# Designing a minibinder against Internalin-A

The binder covers a surface of Internalin-A from Moraxella bovis where helices and loops meet a set of strands. Leucines and aromatic side chains lie there among lysines and glutamates. The binder, 64 residues long, faces this surface with its N-terminal loop and its first and third helices.

Target sequence: MSNLIPSQTALTLRRTDTLINLTNKLLAHTGGKGISEMNDDELWEWWLGIDNEWKFLLIRRGLKLKLWHNKDWKFNRAYHYQTEFDWLNRELVFGCLKALRKLVKINLENGKNQDLSVLTNLTQLTRLNLGNNQIQDISSLTHLTQLRFLNLNCNPIKSQDIKWLQKQLPDCEIIF

Starting binder sequence: EDWDNDSEAIKALRLLFKILDSFEKNPPTKEEIEEYIKSFEENFDKEDAEFAISALKFFLKLLQ

Predicted starting complex, target first:
């Protein structure tokens, strides 16, 4: 039974877990905070809030780690289990999350990417390849103020939006 | 085009994941795990290696 003292972690855990998770996802996502500026709790909530396809892209394409490649059932099971291995998988996930703070280049070429909102939290990126994707909306890329190279070739982007983005990122070489 | 990141933290993590992948195929001895821990301590700053060392120490407990 939930207690009457308002604590997000102490009340009605089962039902409120979904609402708390959604609220935390929105706060972490909409806060515009770079992951290098997040504390451990914020970083964990950010990770829980991004979809699994983006988790895969960041681990496999960003960090180039094999364990998440379509057959990372060990990590998926550990996220949902209270077992003797829960600590190990959480430690590995935090290791990955802290390494993402050091990620300055990522190649996401030849994907089916359309929604770039997760990239807004990777404010430390200096080089980004999004060539040959399905991107139309590039407005969120203005958050990547440290970006010096951006490949947007072979995406359905309007020329006027490329011109606009170039004005927002004057020091960035944009390939289109 | 070179898309590799030069971060020592990323290098340490990649090395750890290669080691863990090998554990799945060839169960390690306690001595082998201790040697990996020593290698991380010798080749990386503490901040960069701490998660790798923590993970390996967890495996040592499992082998008791």
């Amino acid at each position: 039974m939930s207690n009457l003292i308002p604590s997000q972690t102490a009340l009605t855990l089962r039902r409120t877990d979904t609402l708390i998770n959604l609220t935390n996802k929105l706060l972490a996502h909409t806060g515009g905070k770079g992951i290098s500026e997040m504390n451990d709790d914020e970083l964990w909530e950010w990770w829980l809030g991004i979809d699994n396809e983006w988790k895969f892209l960041l681990i496999r394409r960003g960090l180039k780690l094999k364990l998440w490649h379509n057959k990372d059932w060990k990590f998926n099971r550990a996220y949902h289990y209270q077992t003797e291995f829960d600590w190990l998988n959480r430690e590995l996930v935090f290791g990955c999350l802290k390494a993402l703070r050091k990620l300055v280049k990522i190649n996401l070429e030849n994907g089916k990417n359309q929604d770039l909102s997760v990239l807004t939290n990777l404010t430390q990126l200096t080089r980004l390849n999004l060539g040959n994707n399905q991107i139309q909306d590039i407005s969120s890329l203005t958050h990547l103020t440290q970006l010096r190279f951006l490949n947007l070739n072979c995406n359905p982007i309007k020329s006027q939006d490329i011109k606009w983005l170039q004005k927002q990122l004057p020091d960035c070489e944009i390939i289109f | 085009e070179d898309w590799d990141n030069d971060s020592e933290a990323i290098k340490a993590l990649r090395l750890l994941f290669k080691i863990l992948d090998s554990f799945e195929k060839n169960p390690p001895t306690k001595e082998e795990i201790e040697e990996y821990i020593k290698s991380f301590e010798e080749n990386f700053d503490k901040e960069d290696a701490e998660f790798a060392i923590s993970a390996l120490k967890f495996f040592l407990k499992l082998l008791q």

All structures and outcomes here are computed predictions, and none has been measured. Each variant is built on the working design, the best so far, and compared with it. Substituted residues always belong to the binder, and the residues they touch belong to the target.

## 1. F17L

Phe17, in helix 1, packs against the target's Leu65, Leu67, Phe75, Leu92 and Cys96. When you put F17L into the binder, predicted affinity falls sharply. No reliable bound arrangement emerges. Leucine is hydrophobic but smaller, and probably cannot span this patch as the ring does.

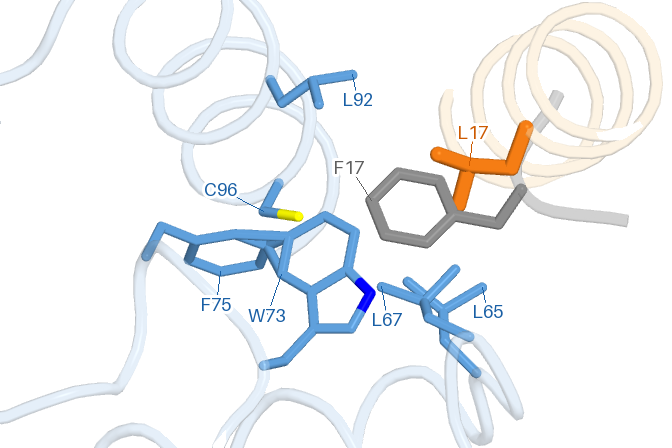
F17L near target Leu65, Leu67, Phe75, Leu92 and Cys96, with the old side chain gray, the new one orange and target residues blue. In every panel, a dashed line is a polar contact in that particular model; the discussion ignores those that don't recur across predictions.

## 2. F17L/A55L/F58W/F59L

F17L is joined by three substitutions in helix 3. Ala55 grazes the target's Leu88 and Leu92, Phe58 rests on Glu84, Phe85, Trp87 and Leu88, and Phe59 touches Leu88. This variant has much lower predicted affinity than the working design, and its placement is uncertain. F17L alone does similar damage, so we learn little about the other three.

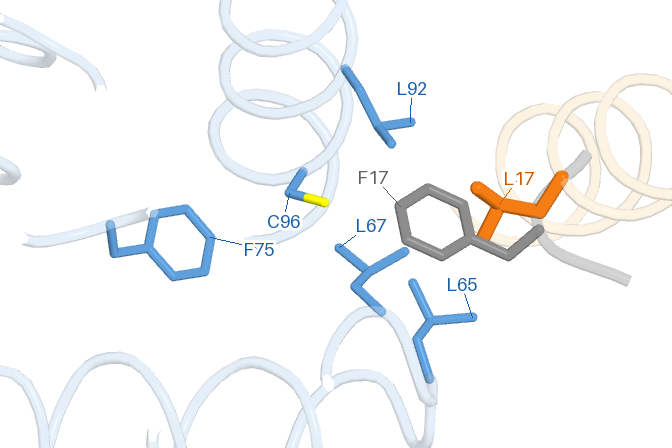
F17L among target Leu65, Leu67, Phe75, Leu92 and Cys96.

## 3. L13M/R14D/F17N/F59Y

Leu13 contacts the target's Leu65, Gly95 and Cys96. Arg14 hydrogen-bonds to the backbone of target Leu63 and lies along Lys64 and Leu65, while Phe17 and Phe59 sit as before. With L13M/R14D/F17N/F59Y, predicted affinity drops steeply. The binder has no dependable placement. Polar asparagine in the hydrophobic patch is a plausible cause, though no substitution is isolated.

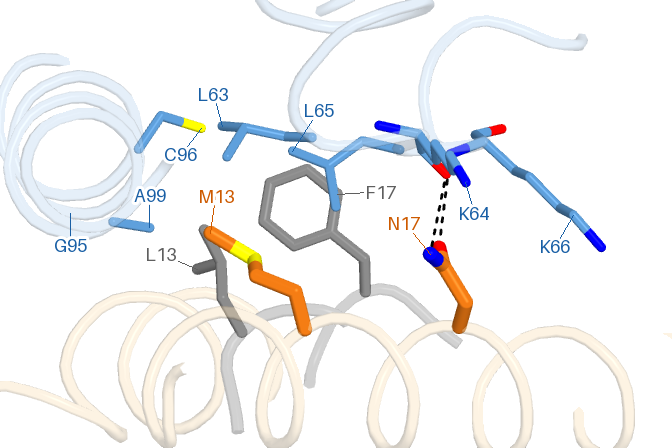
L13M and F17N near target Leu63, Leu65, Gly95 and Cys96.

## 4. W3Y

Trp3, in the N-terminal loop, lies across the target's strands, touching Lys105, Ile106, Asn107, Arg127, Leu128, Asn129 and Phe149. The predicted outcome for W3Y is a large loss of affinity. The new contacts cannot be established, but tyrosine's single ring likely covers too little of the surface that tryptophan's fused rings reach.

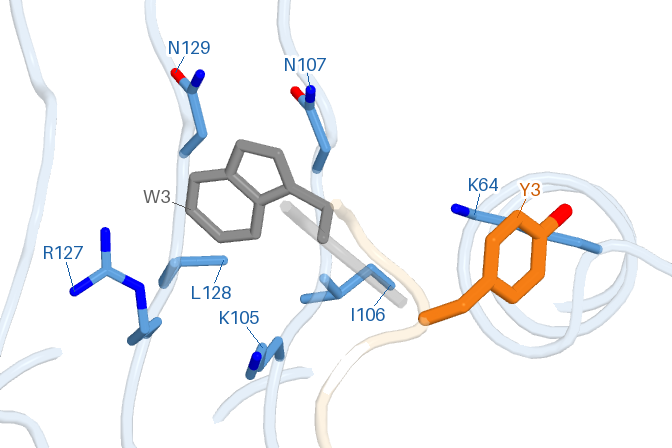
W3Y overlaid on the earlier design's pose, with target Lys105, Asn107, Arg127 and Asn129.

## 5. L20M

Leu20, in helix 1, packs against the target's Leu92. Compared with the working design, L20M produces looser predicted binding. Methionine still touches Leu92, so the contacts do not explain the loss. Its more flexible chain may cost more to hold in place.

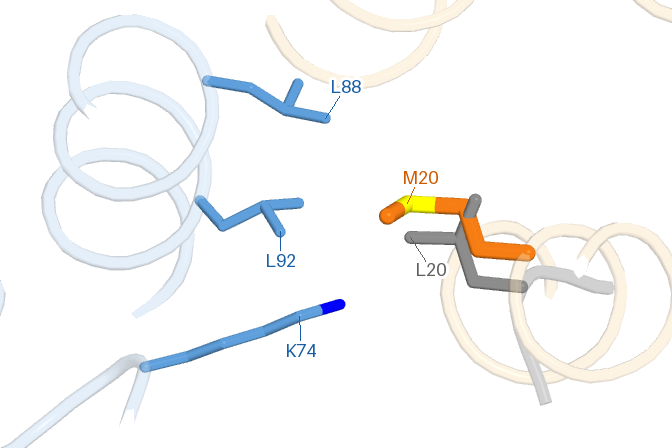
L20M with target Lys74, Leu88 and Leu92.

## 6. R14Y

Arg14 supplies the hydrogen bond to the backbone of target Leu63 and packs along Lys64 and Leu65. When you put R14Y into the binder, predicted affinity falls. The bound geometry becomes uncertain. A rigid ring probably cannot reproduce arginine's long reach to the backbone.

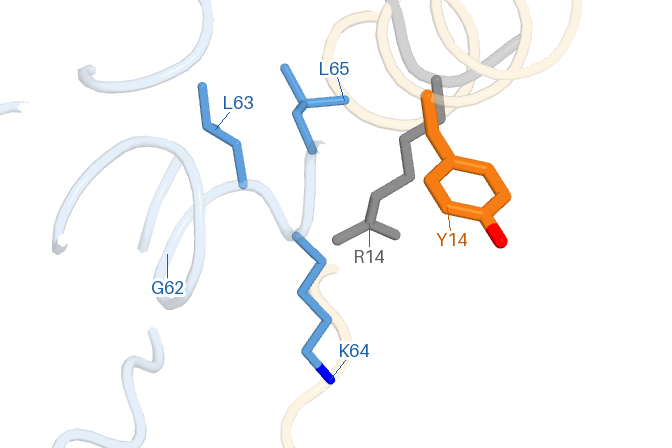
R14Y beside target Gly62, Leu63, Lys64 and Leu65.

## 7. D2E

Asp2, in the N-terminal loop, only brushes the target's Lys105. Variant D2E roughly matches the working design in predicted affinity. Glu2 makes a backbone hydrogen bond to Lys105 and a salt bridge with Arg127. Such bonds may gain little near a chain end, where water competes for them. Asp2 stays.

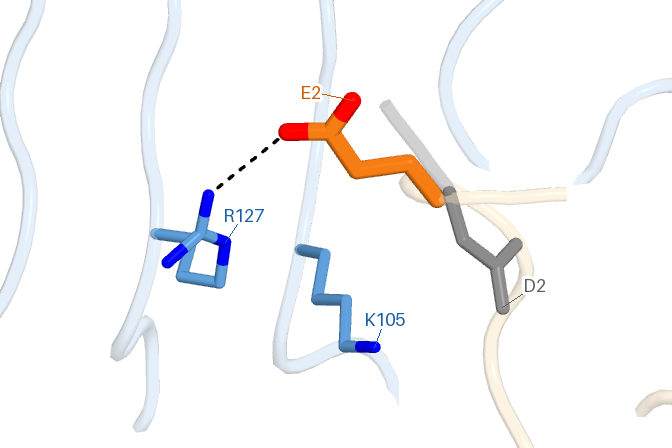
D2E with target Lys105 and Arg127.

## 8. L16N/L20I/F51L/F58W

In helix 1, Leu16 grazes the target's Leu92 and Leu20 packs against it. In helix 3, Phe51 contacts Glu91, Gly95 and Lys98, and Phe58 covers Glu84, Phe85, Trp87 and Leu88. With L16N/L20I/F51L/F58W, predicted affinity falls greatly, and no trustworthy complex is obtained. Altering both helices may disturb their fit, but the blame cannot be apportioned.

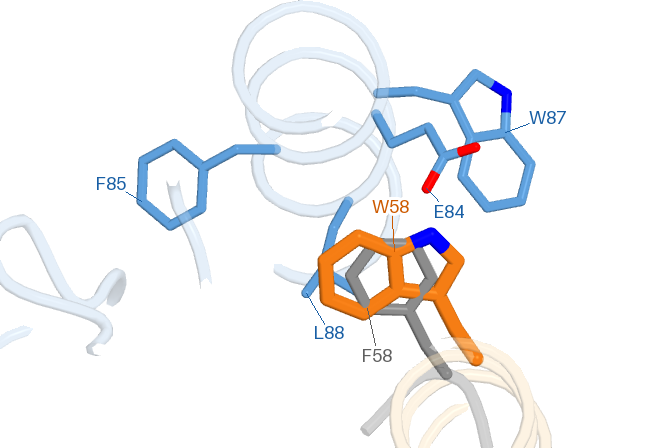
F58W against target Glu84, Phe85, Trp87 and Leu88.

## 9. F59H

Phe59, in helix 3, touches only the target's Leu88. For F59H, the prediction is essentially no change in affinity. Histidine keeps that contact, although binder Asp4 loses its backbone hydrogen bond to target Lys105. This small contact apparently tolerates a more polar ring. The working design keeps Phe59.

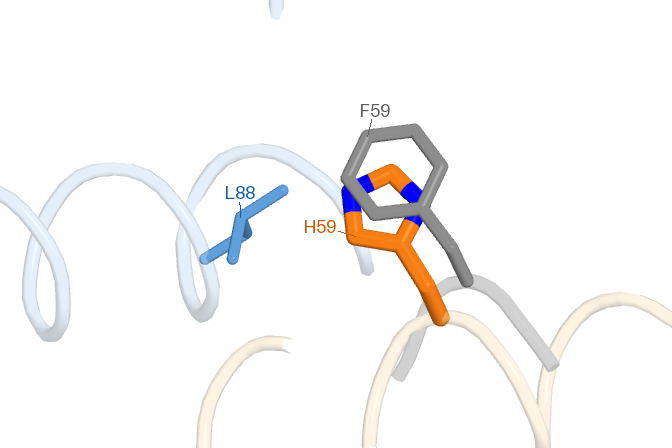
F59H beside target Leu88.

## 10. N5F

Asn5, in the N-terminal loop, packs against the target's Leu103 and hydrogen-bonds to the backbone of Val104 and Lys105. Relative to the working design, N5F produces far looser predicted binding, with no well-defined position on the target. Phenylalanine's side chain cannot make those hydrogen bonds, and its bulk may also displace the loop.

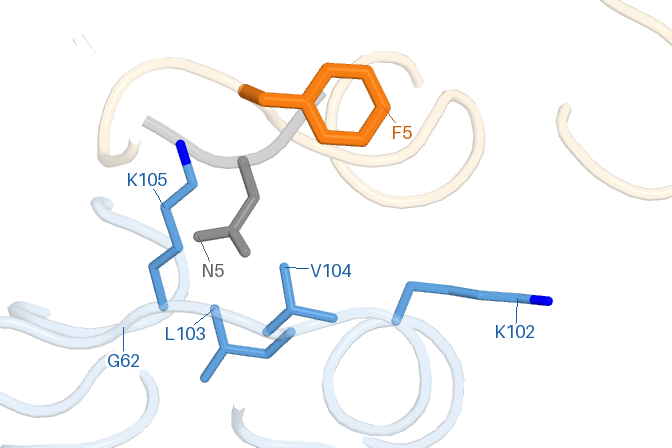
N5F overlaid on the earlier design's pose, with target Leu103, Val104 and Lys105.

## 11. L13V

Leu13 sits against the target's Leu65, Gly95 and Cys96. When you put L13V into the binder, predicted affinity rises. Valine keeps Leu65 and Cys96 and trades Gly95 for Ala99. A shorter hydrophobic side chain may let helix 1 settle more snugly. L13V enters the working design.

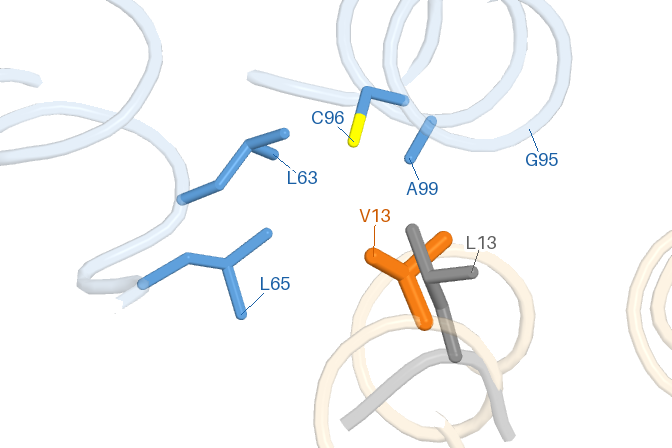
L13V with target Leu65, Gly95, Cys96 and Ala99.

## 12. I10M/F17I/F59V/L63Y

Ile10, in helix 1, contacts the target's Leu63, Ala99, Lys102 and Leu103. Phe17 now touches Leu65, Trp68, Leu92 and Cys96, and Phe59 touches Leu88. The binder's own Leu63 has no lasting target contact. This variant's predicted affinity is far below the working design's.

Met10 keeps only target Leu63, Ile17 reaches only Leu65 and Leu67, and neither Val59 nor Tyr63 holds a contact. A new salt bridge from binder Asp48 to target Lys102 does not compensate. Thinner hydrophobic packing is the likely cause.

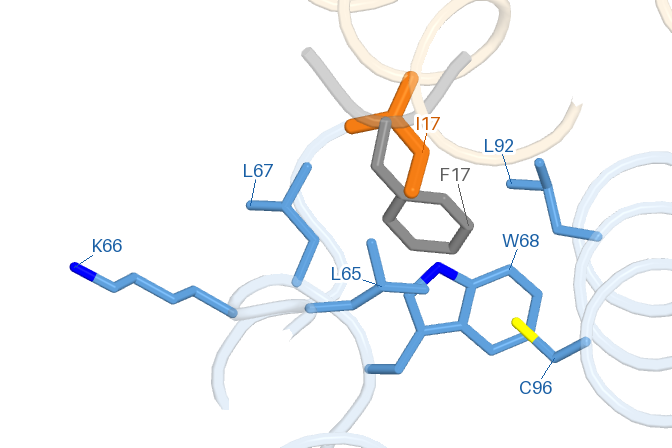
F17I with target Leu65, Leu67, Trp68, Leu92 and Cys96.

## 13. E1Q

In the working design, the N-terminal Glu1 makes only glancing contact with the target's Arg127. With E1Q, predicted affinity stays about where it was. Glutamine hydrogen-bonds to Arg127, but a bond at the chain's tip probably contributes little. Glu1 is retained.

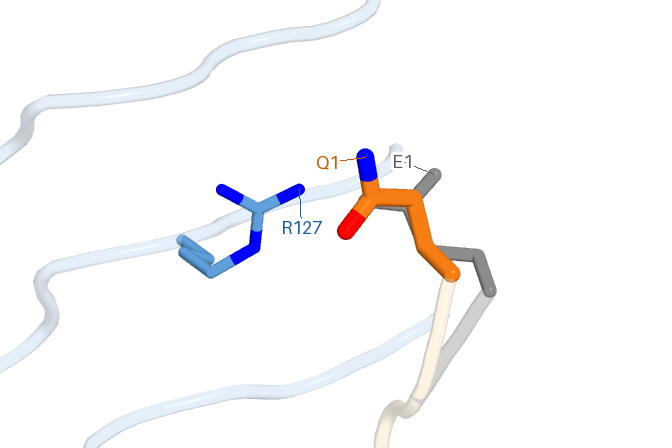
E1Q beside target Arg127.

## 14. L63K

The binder's Leu63, near the end of helix 3, has no persistent target contact. The predicted outcome for L63K is a gain of affinity. Lysine has no lasting contact either, so the contacts offer no explanation. A charged side chain may simply suit a position facing water. L63K is carried forward.

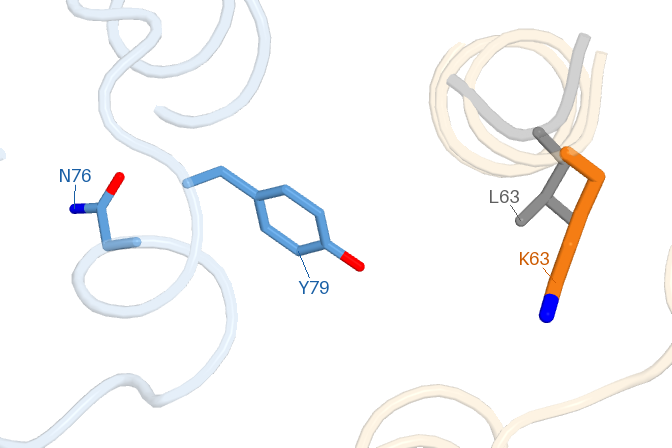
L63K with target Asn76 and Tyr79.

## 15. I10V/F17S/E24P/F59I

Ile10 packs against the target's Leu63, Ala99, Lys102 and Leu103, and Phe17 against Leu65, Leu67, Trp73, Leu92 and Cys96. Glu24, in helix 1, touches Lys74, and Phe59 touches Leu88. Compared with the working design, I10V/F17S/E24P/F59I produces much looser predicted binding.

Val10 and Ser17 only skim the surface, Pro24 loses contact, and Ile59 keeps Leu88. The binder shifts, and its Phe58 leaves target Phe85 and Leu88. Smaller side chains and a helix-disrupting proline could all contribute.

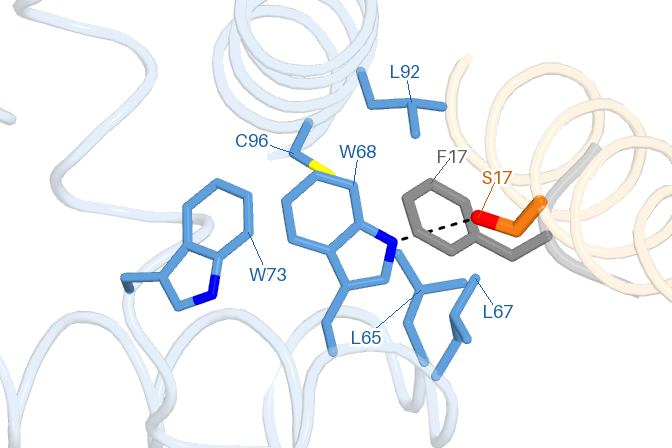
F17S with target Leu65, Leu67, Trp73, Leu92 and Cys96.

## 16. D4E/S7D/E24M/F51T

In the loop, Asp4 forms a salt bridge with the target's Lys64, and Ser7 grazes Lys102. Glu24 touches Lys74, and Phe51 now packs only against Gly95. When you put D4E/S7D/E24M/F51T into the binder, predicted affinity rises.

Glu4 keeps the salt bridge, packs along Lys64 and makes a backbone hydrogen bond to Lys105. Asp7 rests against Lys102, Met24 reaches Trp68 and His69, and Thr51 keeps Gly95. Binder Glu50 gains a salt bridge with target Lys98, while binder Val13 loses target Cys96. Acids near lysines and methionine on aromatic rings are both plausible benefits, but no single substitution can be credited. All four are kept.

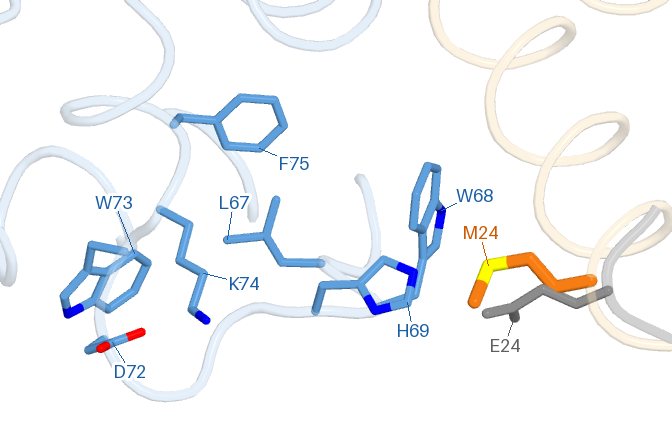
E24M with target Trp68, His69 and Lys74.

## The resulting design

The best design carries D4E/S7D/L13V/E24M/F51T/L63K. Its predicted binding is far better than that of the starting binder, and its interface is modelled with confidence.

Final binder sequence: EDWENDDEAIKAVRLLFKILDSFMKNPPTKEEIEEYIKSFEENFDKEDAETAISALKFFLKLKQ

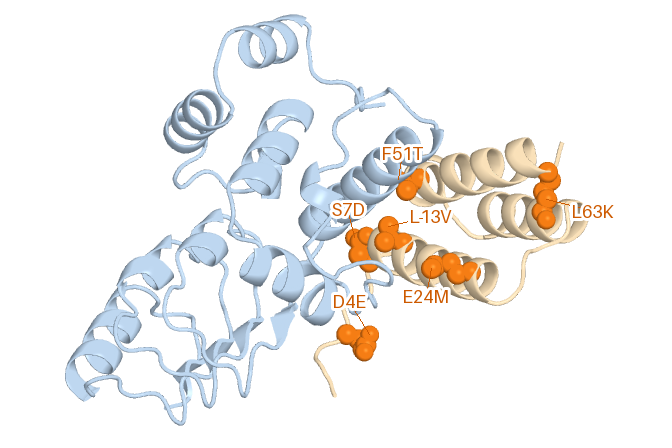
The whole final complex, with the target pale blue, the binder pale orange and side chains that differ from the start as orange spheres.

## What this target wants

The predictions favor keeping three binder anchors: Trp3 across the target's strands, Asn5 bonded to the backbone of target Val104 and Lys105, and Phe17 on the hydrophobic patch around target Leu65, Leu92 and Cys96. They also prefer arginine to tyrosine at binder position 14, compact valine to leucine at 13, and leucine to methionine at 20. Binder Ile10 and Phe58 pack broadly and seem worth keeping, although neither is changed on its own.

Around this core, the predictions favor lysine at binder position 63 and, as a group, acids at 4 and 7, methionine at 24 and threonine at 51. Positions 1, 2 and 59 tolerate the single substitutions tried, and extra polar bonds at the N-terminus bring no predicted gain. The main things to avoid are shrinking the aromatic anchors and removing the side chains that hydrogen-bond to the target's backbone.